# Reshaping a minibinder against BRCA1-associated RING domain protein 1

The target is BRCA1-associated RING domain protein 1 from Geodia barretti, possibly just one domain of it, and the binder is a 68-residue miniprotein. All structures and effects on binding described here come from computation, not experiment.

Target: MQCQQWCNTRPALSRLIQLLSCPLCDSLMSDPCVLNNCNHHFCRRCIEWSISEKQASCPICLLPAWAKDVKSDRQIGTVIGCVSSMDSHILQGDDMEVLFLIL

Starting design: DSSDSDDDDDEELYKEAKALKDIVEKNKNMPPVIKKGLLTIIYYISTSKLKKYKKEIVELLEEIVEDN

This is the structural model for those sequences.
């Protein structure tokens, strides 16, 4: 019963997390940023490092990019926060001890 | 500058997102964190700001709703 309640949700959240992950660090974007000209998203720290230490371009499409082209994306940040909260809740919900306490 | 195919998909996705919103709002068994998260994501899909991801995100939200 409880496994059925989360059986679709766990894979779905994993895919959402993957869609919202930075391609440079393979983790959910922590300070999500977008490059103005190509609309690809990264962690601010990851893309600033890549531009300054590797090459001044988008790691995905190779269009030129400079530090000034990096813009915060608060909407993606809000979505990431919601996905993280849902993911944490589902992990806690798998804890059968919590369910016993509700009764 | 969106393609005509994307425009048709956006209209269908808006209708699907609105249907999901109604289902989520009416579901009294859904945990509050899940409900709030789904409604927030649906809102951003409805505003066209996540255009690149809309189709995949709607499909994933439907799977979450099926568990509740």
């Amino acid at each position: 019963m409880q496994c059925q309640q989360w059986c679709n949700t766990r894979p779905a959240l994993s895919r959402l997390i993957q869609l919202l992950s930075c391609p440079l660090c393979d983790s959910l974007m922590s300070d999500p940023c977008v490059l103005n000209n190509c609309n690809h998203h990264f962690c601010r720290r990851c893309i600033e490092w890549s531009i300054s230490e590797k090459q001044a371009s988008c790691p995905i499409c190779l269009l030129p990019a400079w530090a000034k082209d990096v813009k915060s994306d608060r909407q993606i940040g809000t979505v990431i926060g919601c996905v993280s909260s849902m993911d944490s809740h589902i992990l806690q919900g798998d804890d059968m001890e919590v369910l016993f306490l509700i009764l | 500058d969106s393609s005509d195919s994307d425009d048709d998909d956006d209209e269908e996705l808006y209708k699907e997102a609105k249907a999901l919103k109604d289902i989520v709002e009416k579901n009294k068994n859904m945990p509050p964190v899940i409900k709030k998260g789904l409604l927030t994501i649906i809102y951003y899909i409805s505003t066209s700001k996540l255009k690149k991801y809309k189709k995949e995100i709607v499909e994933l939200l439907e799977e979450i709703v099926e568990d509740n």

The binder rests its second and third helices against a largely helical patch of the target. Along helix 2, V33, I34, L38, T40 and Y44 cover the target's stretch from Q75 to I90. Along helix 3, E56, I57, L60 and I64 lie mainly against the target's stretch from T9 to L19. Near the binder's C-terminus, D67 hydrogen-bonds to the backbone of target C7, N8 and T9, and to the side chains of the last two.

Swaps always refer to binder residues. Each round is built on, and compared with, the best design so far, called the parent.

## Round 1

P31K, I41F and I64L are predicted to render the binder far less potent at binding the target. The variant has no reliable pose, so only the parent offers clues. There, P31 touches target H89, I41 skims target V79, V83 and M86, and I64 nestles among target T9, A12, L13 and M86. A bulky ring at 41 or altered branching at 64 could spoil the fit.

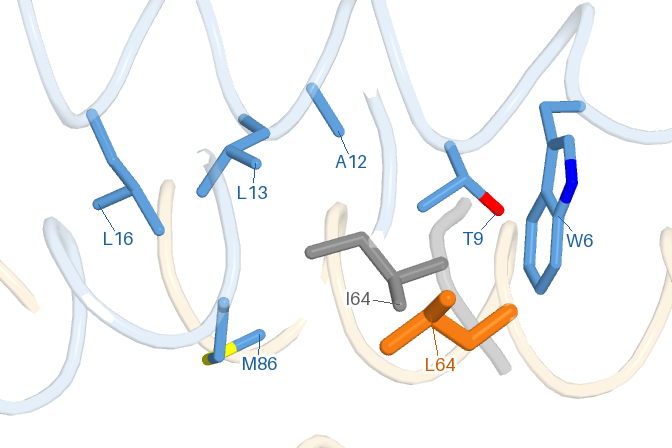
I64L beside target T9, A12, L13 and M86, with the old side chain gray, the new one orange and target residues blue. The close-ups each come from a single predicted structure, whose polar contacts are dashed; the discussion ignores those that don't recur across predictions.

## Round 2

P31N, E56Y and I64E, and their predicted consequence for complex formation: a large loss. The complex again cannot be modelled with confidence. Glutamate at 64 would bring a charge into the mostly nonpolar site around target L13 and M86, a plausible cost, although positions 31 and 56 may also contribute.

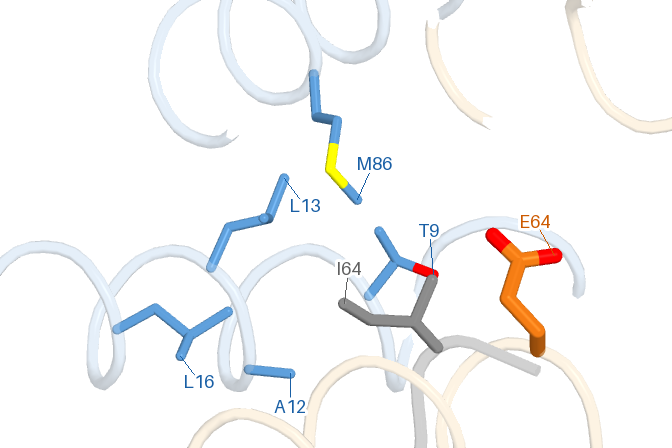
I64E, with the variant laid onto the parent's pose, near target T9, A12, L13 and M86.

## Round 3

All told, the G37R, L60I, E66Q variant is predicted to bind more weakly. R37 reaches target C82, S85 and M86 and hydrogen-bonds to S85, where glycine hardly made contact. I60 keeps leucine's partners, target A12, R15 and L16, while Q66 gives up a faint touch on target N8. These contacts do not explain the decline.

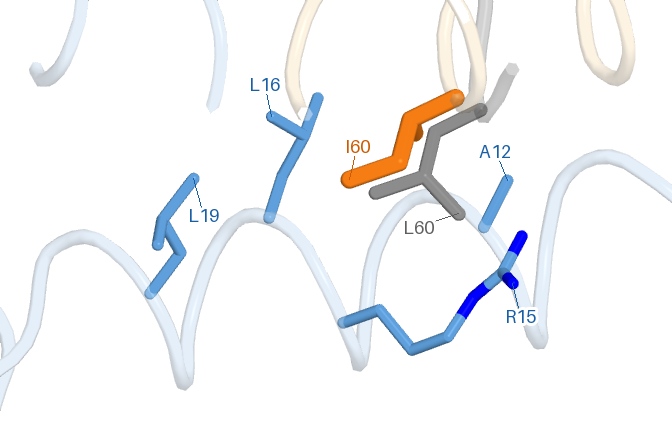
L60I among target A12, R15, L16 and L19.

## Round 4

Following L38F, L60S and D67L, the modelled complex shows severely impaired binding. No dependable pose emerges. Leucine cannot reproduce the side-chain hydrogen bonds that D67 makes with target C7 to T9, which makes it a likely culprit. The other swaps enlarge the residue facing target M86 and put a hydroxyl beside the nonpolar target L16.

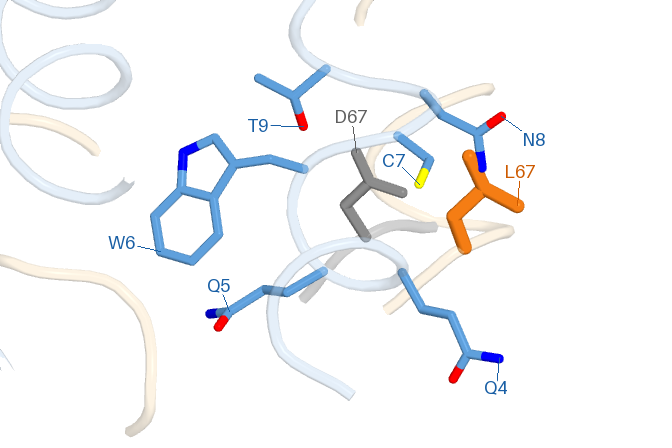
D67L, with the variant laid onto the parent's pose, beside target W6, C7, N8 and T9.

## Round 5

I41V, Y44R, E56Q and D67N render the binder much less potent in the prediction. Its placement becomes uncertain. Y44R brings a charge to where a ring lay over target Q75, T78 and V79. D67N keeps the shape of aspartate but trades an acceptor oxygen for a donor group, probably a poorer match for target backbone NH groups.

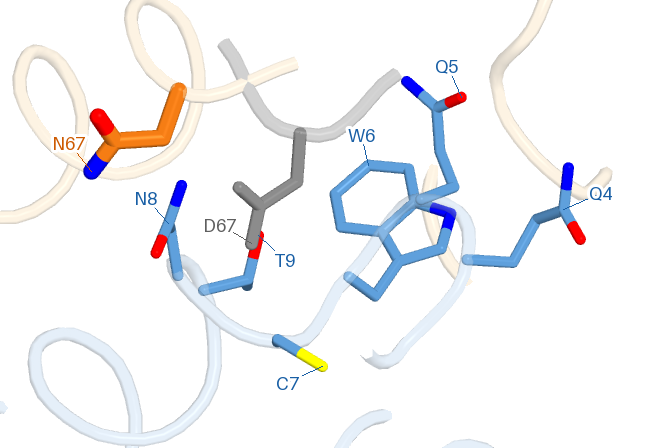
D67N beside target W6, C7, N8 and T9.

## Round 6

For T40D, K49E and E56R, the computed consequence for complex formation is a large loss. There is no trustworthy pose to inspect. In the parent, these positions touch target C82, Q75 and L19, respectively. Aspartate may be ill-suited to lying against a cysteine, and R56 could repel the nearby target R15, but neither idea is tested alone.

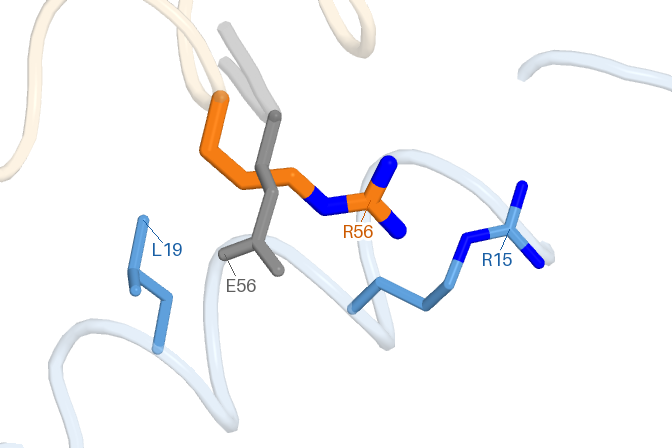
E56R near target R15 and L19.

## Round 7

Taken together, S2P, G37N and E63M give a variant predicted to bind more strongly. N37 fills space that glycine left open over target C82 and M86 and hydrogen-bonds to target S85. M63 settles onto target N8 and A12, which glutamate only grazed, and P2 stays clear of the interface. Binder I41 also closes onto target V79 and C82, although some contacts around target S85 to I90 lapse.

Closer packing may be the reason, but no single swap can take the credit. This variant becomes the parent.

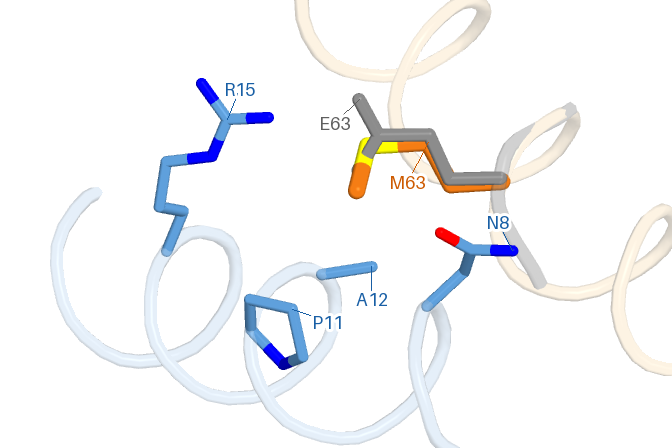
E63M beside target N8, P11, A12 and R15.

## Round 8

With V33Q, T40M, L50T and E66W, the complex shows impaired predicted binding. Q33 adds a hydrogen bond to target H89, and M40 stays on target C82, but W66 finds no steady partner. T50 loses the nonpolar contact that leucine made with target I76. Elsewhere, binder I64 parts from target L13 and D67 drops a hydrogen bond to target N8. These losses may outweigh the new polar contacts, and the parent stays.

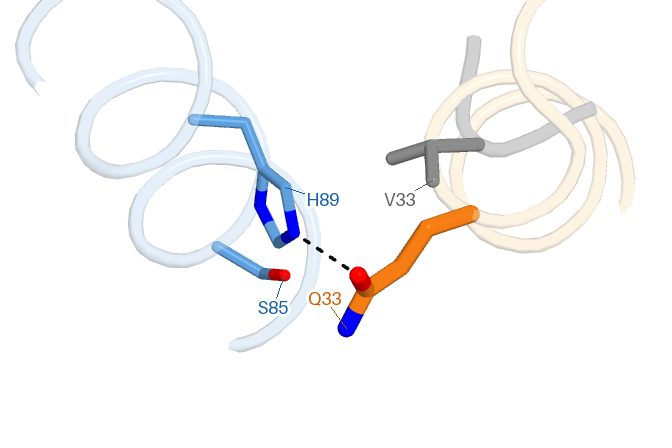
V33Q near target S85 and H89.

## Round 9

I34Y, S48H, I57M and M63Y are expected to make the binder less potent. Y34 extends isoleucine's reach to target T9 and I90 and hydrogen-bonds to the backbone of target M86. M57 keeps target L16, H48 makes no lasting contact, and Y63 loses target A12. The cause is unclear, but the broader footprint at 34 is not enough to carry this set.

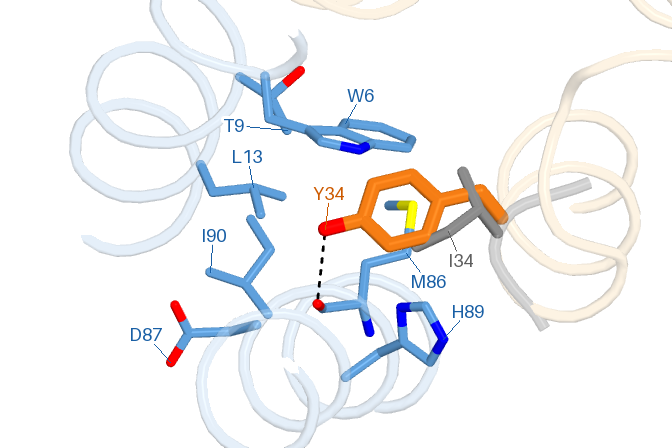
I34Y among target T9, M86, H89 and I90.

## Round 10

L38M, T40I and Y44I, and their modelled effect on complex formation: a gain. M38 remains on target M86. I40 presents an all-hydrocarbon side chain to target C82 in place of threonine's hydroxyl, and I44 reaches target V79 as well as Q75 and T78. Compact aliphatic groups plausibly suit this face of the target helix.

Binder N37 loses its hydrogen bond to target S85, so that bond appears dispensable. All three swaps pass into the new parent.

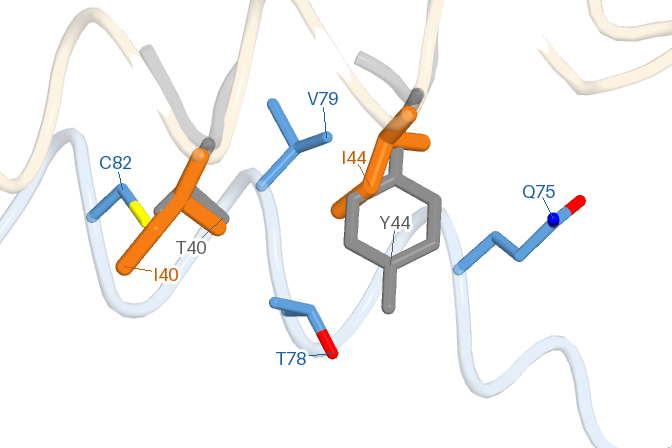
Y44I and T40I along target Q75, T78, V79 and C82.

## Round 11

Overall, the P31E, V33P, I34V variant is predicted to bind about as well as the parent. E31 keeps proline's contact with target W6 and adds hydrogen bonds to target Q5 and H89, while P33 still touches H89. The shorter V34 leaves target M86, H89 and I90 for W6. Gains and losses may cancel, and the parent is retained.

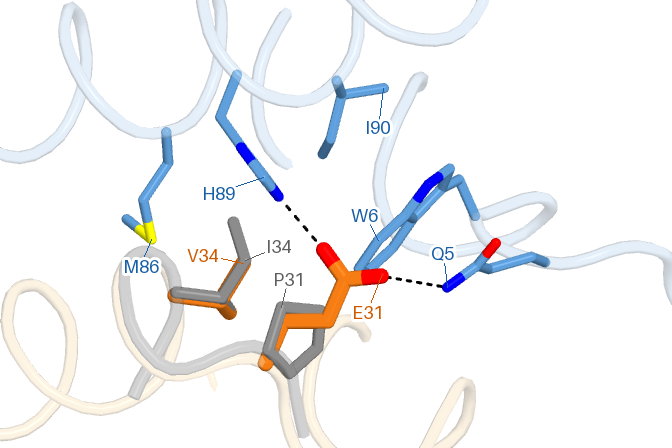
I34V and P31E near target Q5, W6, M86, H89 and I90.

## Round 12

Following K21R, K52S, E56G and E66K, the complex shows improved computed binding. S52 gives up a hydrogen bond to the backbone of target N39, and G56 gives up both a salt bridge with target R15 and contact with target L19. K66 now leans on target N8, while R21 lies outside the interface.

Elsewhere, binder Y53 gains target L20, I57 gains target V79 and I34 gains target W6, as V33, M38 and I41 each shed a contact. Smaller residues at 52 and 56 may let helix 3 seat its hydrophobic side chains better. The variant becomes the parent.

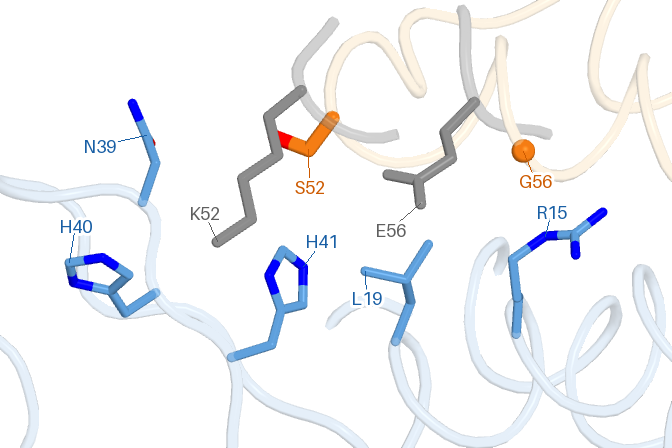
E56G and K52S near target R15, L19, N39 and H41.

## Round 13

Y53H, I57W, M63A and D67N render the binder far less potent in the model. Y53 spanned target L19, L20, H41 and I76 and hydrogen-bonded to H41, whereas histidine keeps only L19. W57 picks up target L20, but A63 hardly reaches its neighbours, and N67 loses the bonds to the target's C7 to T9 backbone. Loosening both ends of helix 3 probably accounts for the drop.

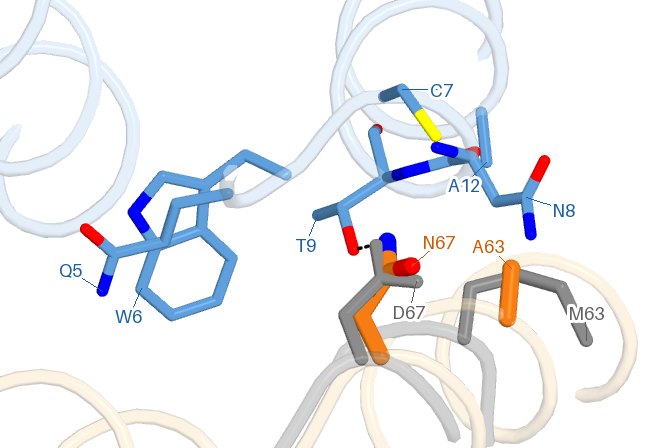
D67N and M63A beside target W6, C7, N8, T9 and A12.

## Round 14

A17L, K49A and L60A make no appreciable difference to predicted complex formation. Positions 17 and 49 have no steady target contact before or after. A60 retains target A12 and L16 but loses L13, while binder M63 shifts toward target P11 and R15. A large side chain at 60 seems unnecessary in this setting. The parent is kept.

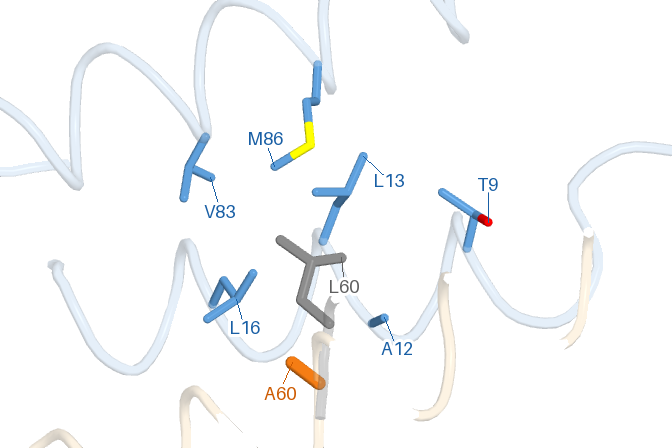
L60A facing target A12, L13 and L16.

## Round 15

All told, the D7E, S48G, M63E variant is expected to bind much as the parent does. Neither E7 nor G48 engages the target. E63 matches methionine's contacts with target N8 and A12 and its backbone hydrogen bond to target T9. Restoring the original glutamate at no evident cost cautions against crediting round 7 to methionine. The parent is unchanged.

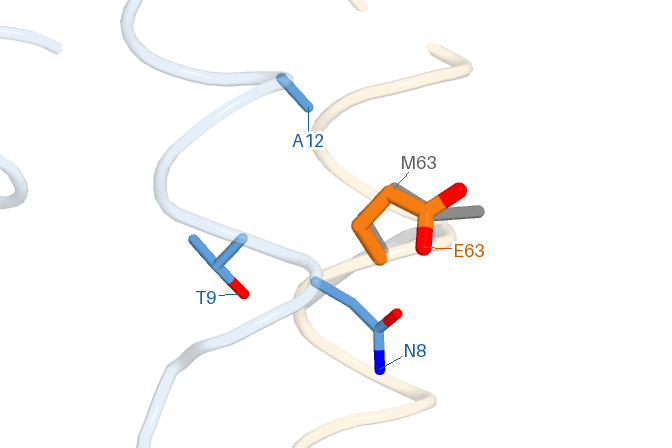
M63E beside target N8, T9 and A12.

## Round 16

After I44F, S48P and Y53W, the predicted complex shows impaired binding. F44 touches target Q75 and T78 but misses V79, as tyrosine did going into round 10. W53 still meets target L20, H41 and I76, but loses L19 and the hydrogen bond to H41. P48 has no stable contact. Larger rings seem to fit these sites less well, and the parent stands.

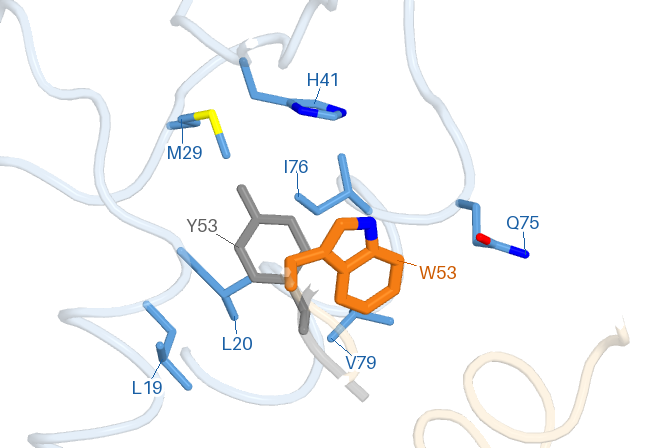
Y53W among target L19, L20, H41 and I76.

## Round 17

I34T, E59I, L60V and K66A are predicted to leave the binder much less potent. Isoleucine at 34 bridged target W6, M86, H89 and I90, while the smaller, polar threonine only brushes M86 and H89. I59 has no steady partner, A66 recedes from target N8, and V60 loses target L13.

Alanine at 60 lost that same contact harmlessly, so suspicion falls more on T34. Valine's poor helix propensity could add to the cost.

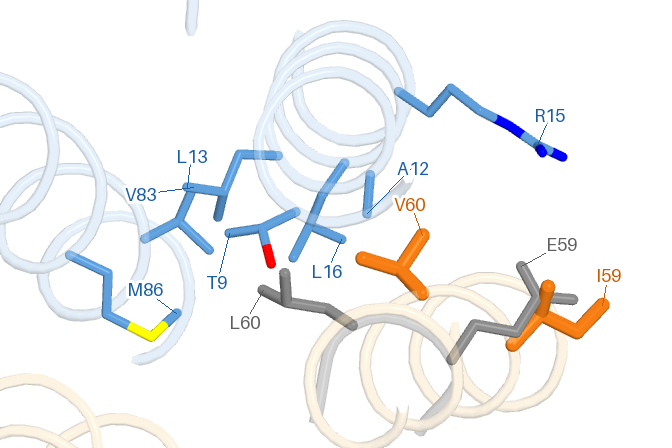
L60V and E59I near target A12, L13, R15 and L16.

## Round 18

For I34T, S48Y and D67N, the predicted consequence for complex formation is a loss. The binder shifts on the target, with Y48 hydrogen-bonding to target H41 and D73 and lying against Q75 and I76. T34 keeps only target M86, N67 loses all of aspartate's hydrogen bonds, and binder Y53 no longer bonds to target H41. The new foothold apparently cannot make up for those given away.

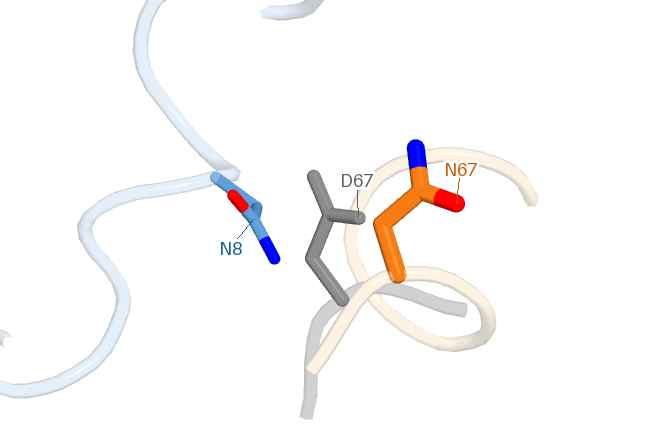
D67N near target N8, with the old binder laid onto the new pose.

## The final design

The best design is the one from round 12. It carries S2P, K21R, G37N, L38M, T40I, Y44I, K52S, E56G, E63M and E66K. It is predicted to bind far better than the starting design, through a confidently modelled interface.

Final design: DPSDSDDDDDEELYKEAKALRDIVEKNKNMPPVIKKNMLIIIYIISTSKLKSYKKGIVELLEMIVKDN

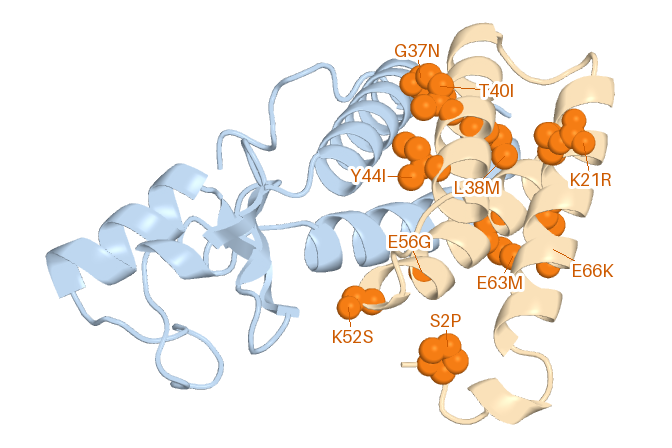
The whole final complex, with the target pale blue, the binder pale orange and side chains that differ from the start as orange spheres.

## What this target wants from a binder

The predictions favor nonpolar packing along two helices, held by hydrogen bonds at either end of helix 3. Because swaps always came in groups, preferences at single positions are inferences.

On helix 3, they favor aspartate at 67 to accept hydrogen bonds from target C7 to T9. Every variant replacing it is predicted to bind less well, even with asparagine. Tyrosine at 53 suits the site formed by target L19, L20, H41 and I76, combining a ring with a hydrogen bond that neither histidine nor tryptophan keeps. Between them, isoleucines at 57 and 64 cover target L16, V79, T9 and M86. Small residues at 52 and 56 go with improved predicted binding, despite the lost salt bridge.

On helix 2, the predictions favor aliphatic side chains: isoleucine at 34 for target W6, M86, H89 and I90, and at 40, 41 and 44 for target T78, V79 and C82. N37 adds contact over target C82 and M86, and loop residue L50 covers target I76. Positions 31, 33, 60 and 63 allow some latitude.

The changes to avoid are threonine at 34, charges at 40, 44 or 64, and extra bulk at 53. New hydrogen bonds at the edge of the site are no sure route to stronger predicted binding, particularly when the established packing is given up for them.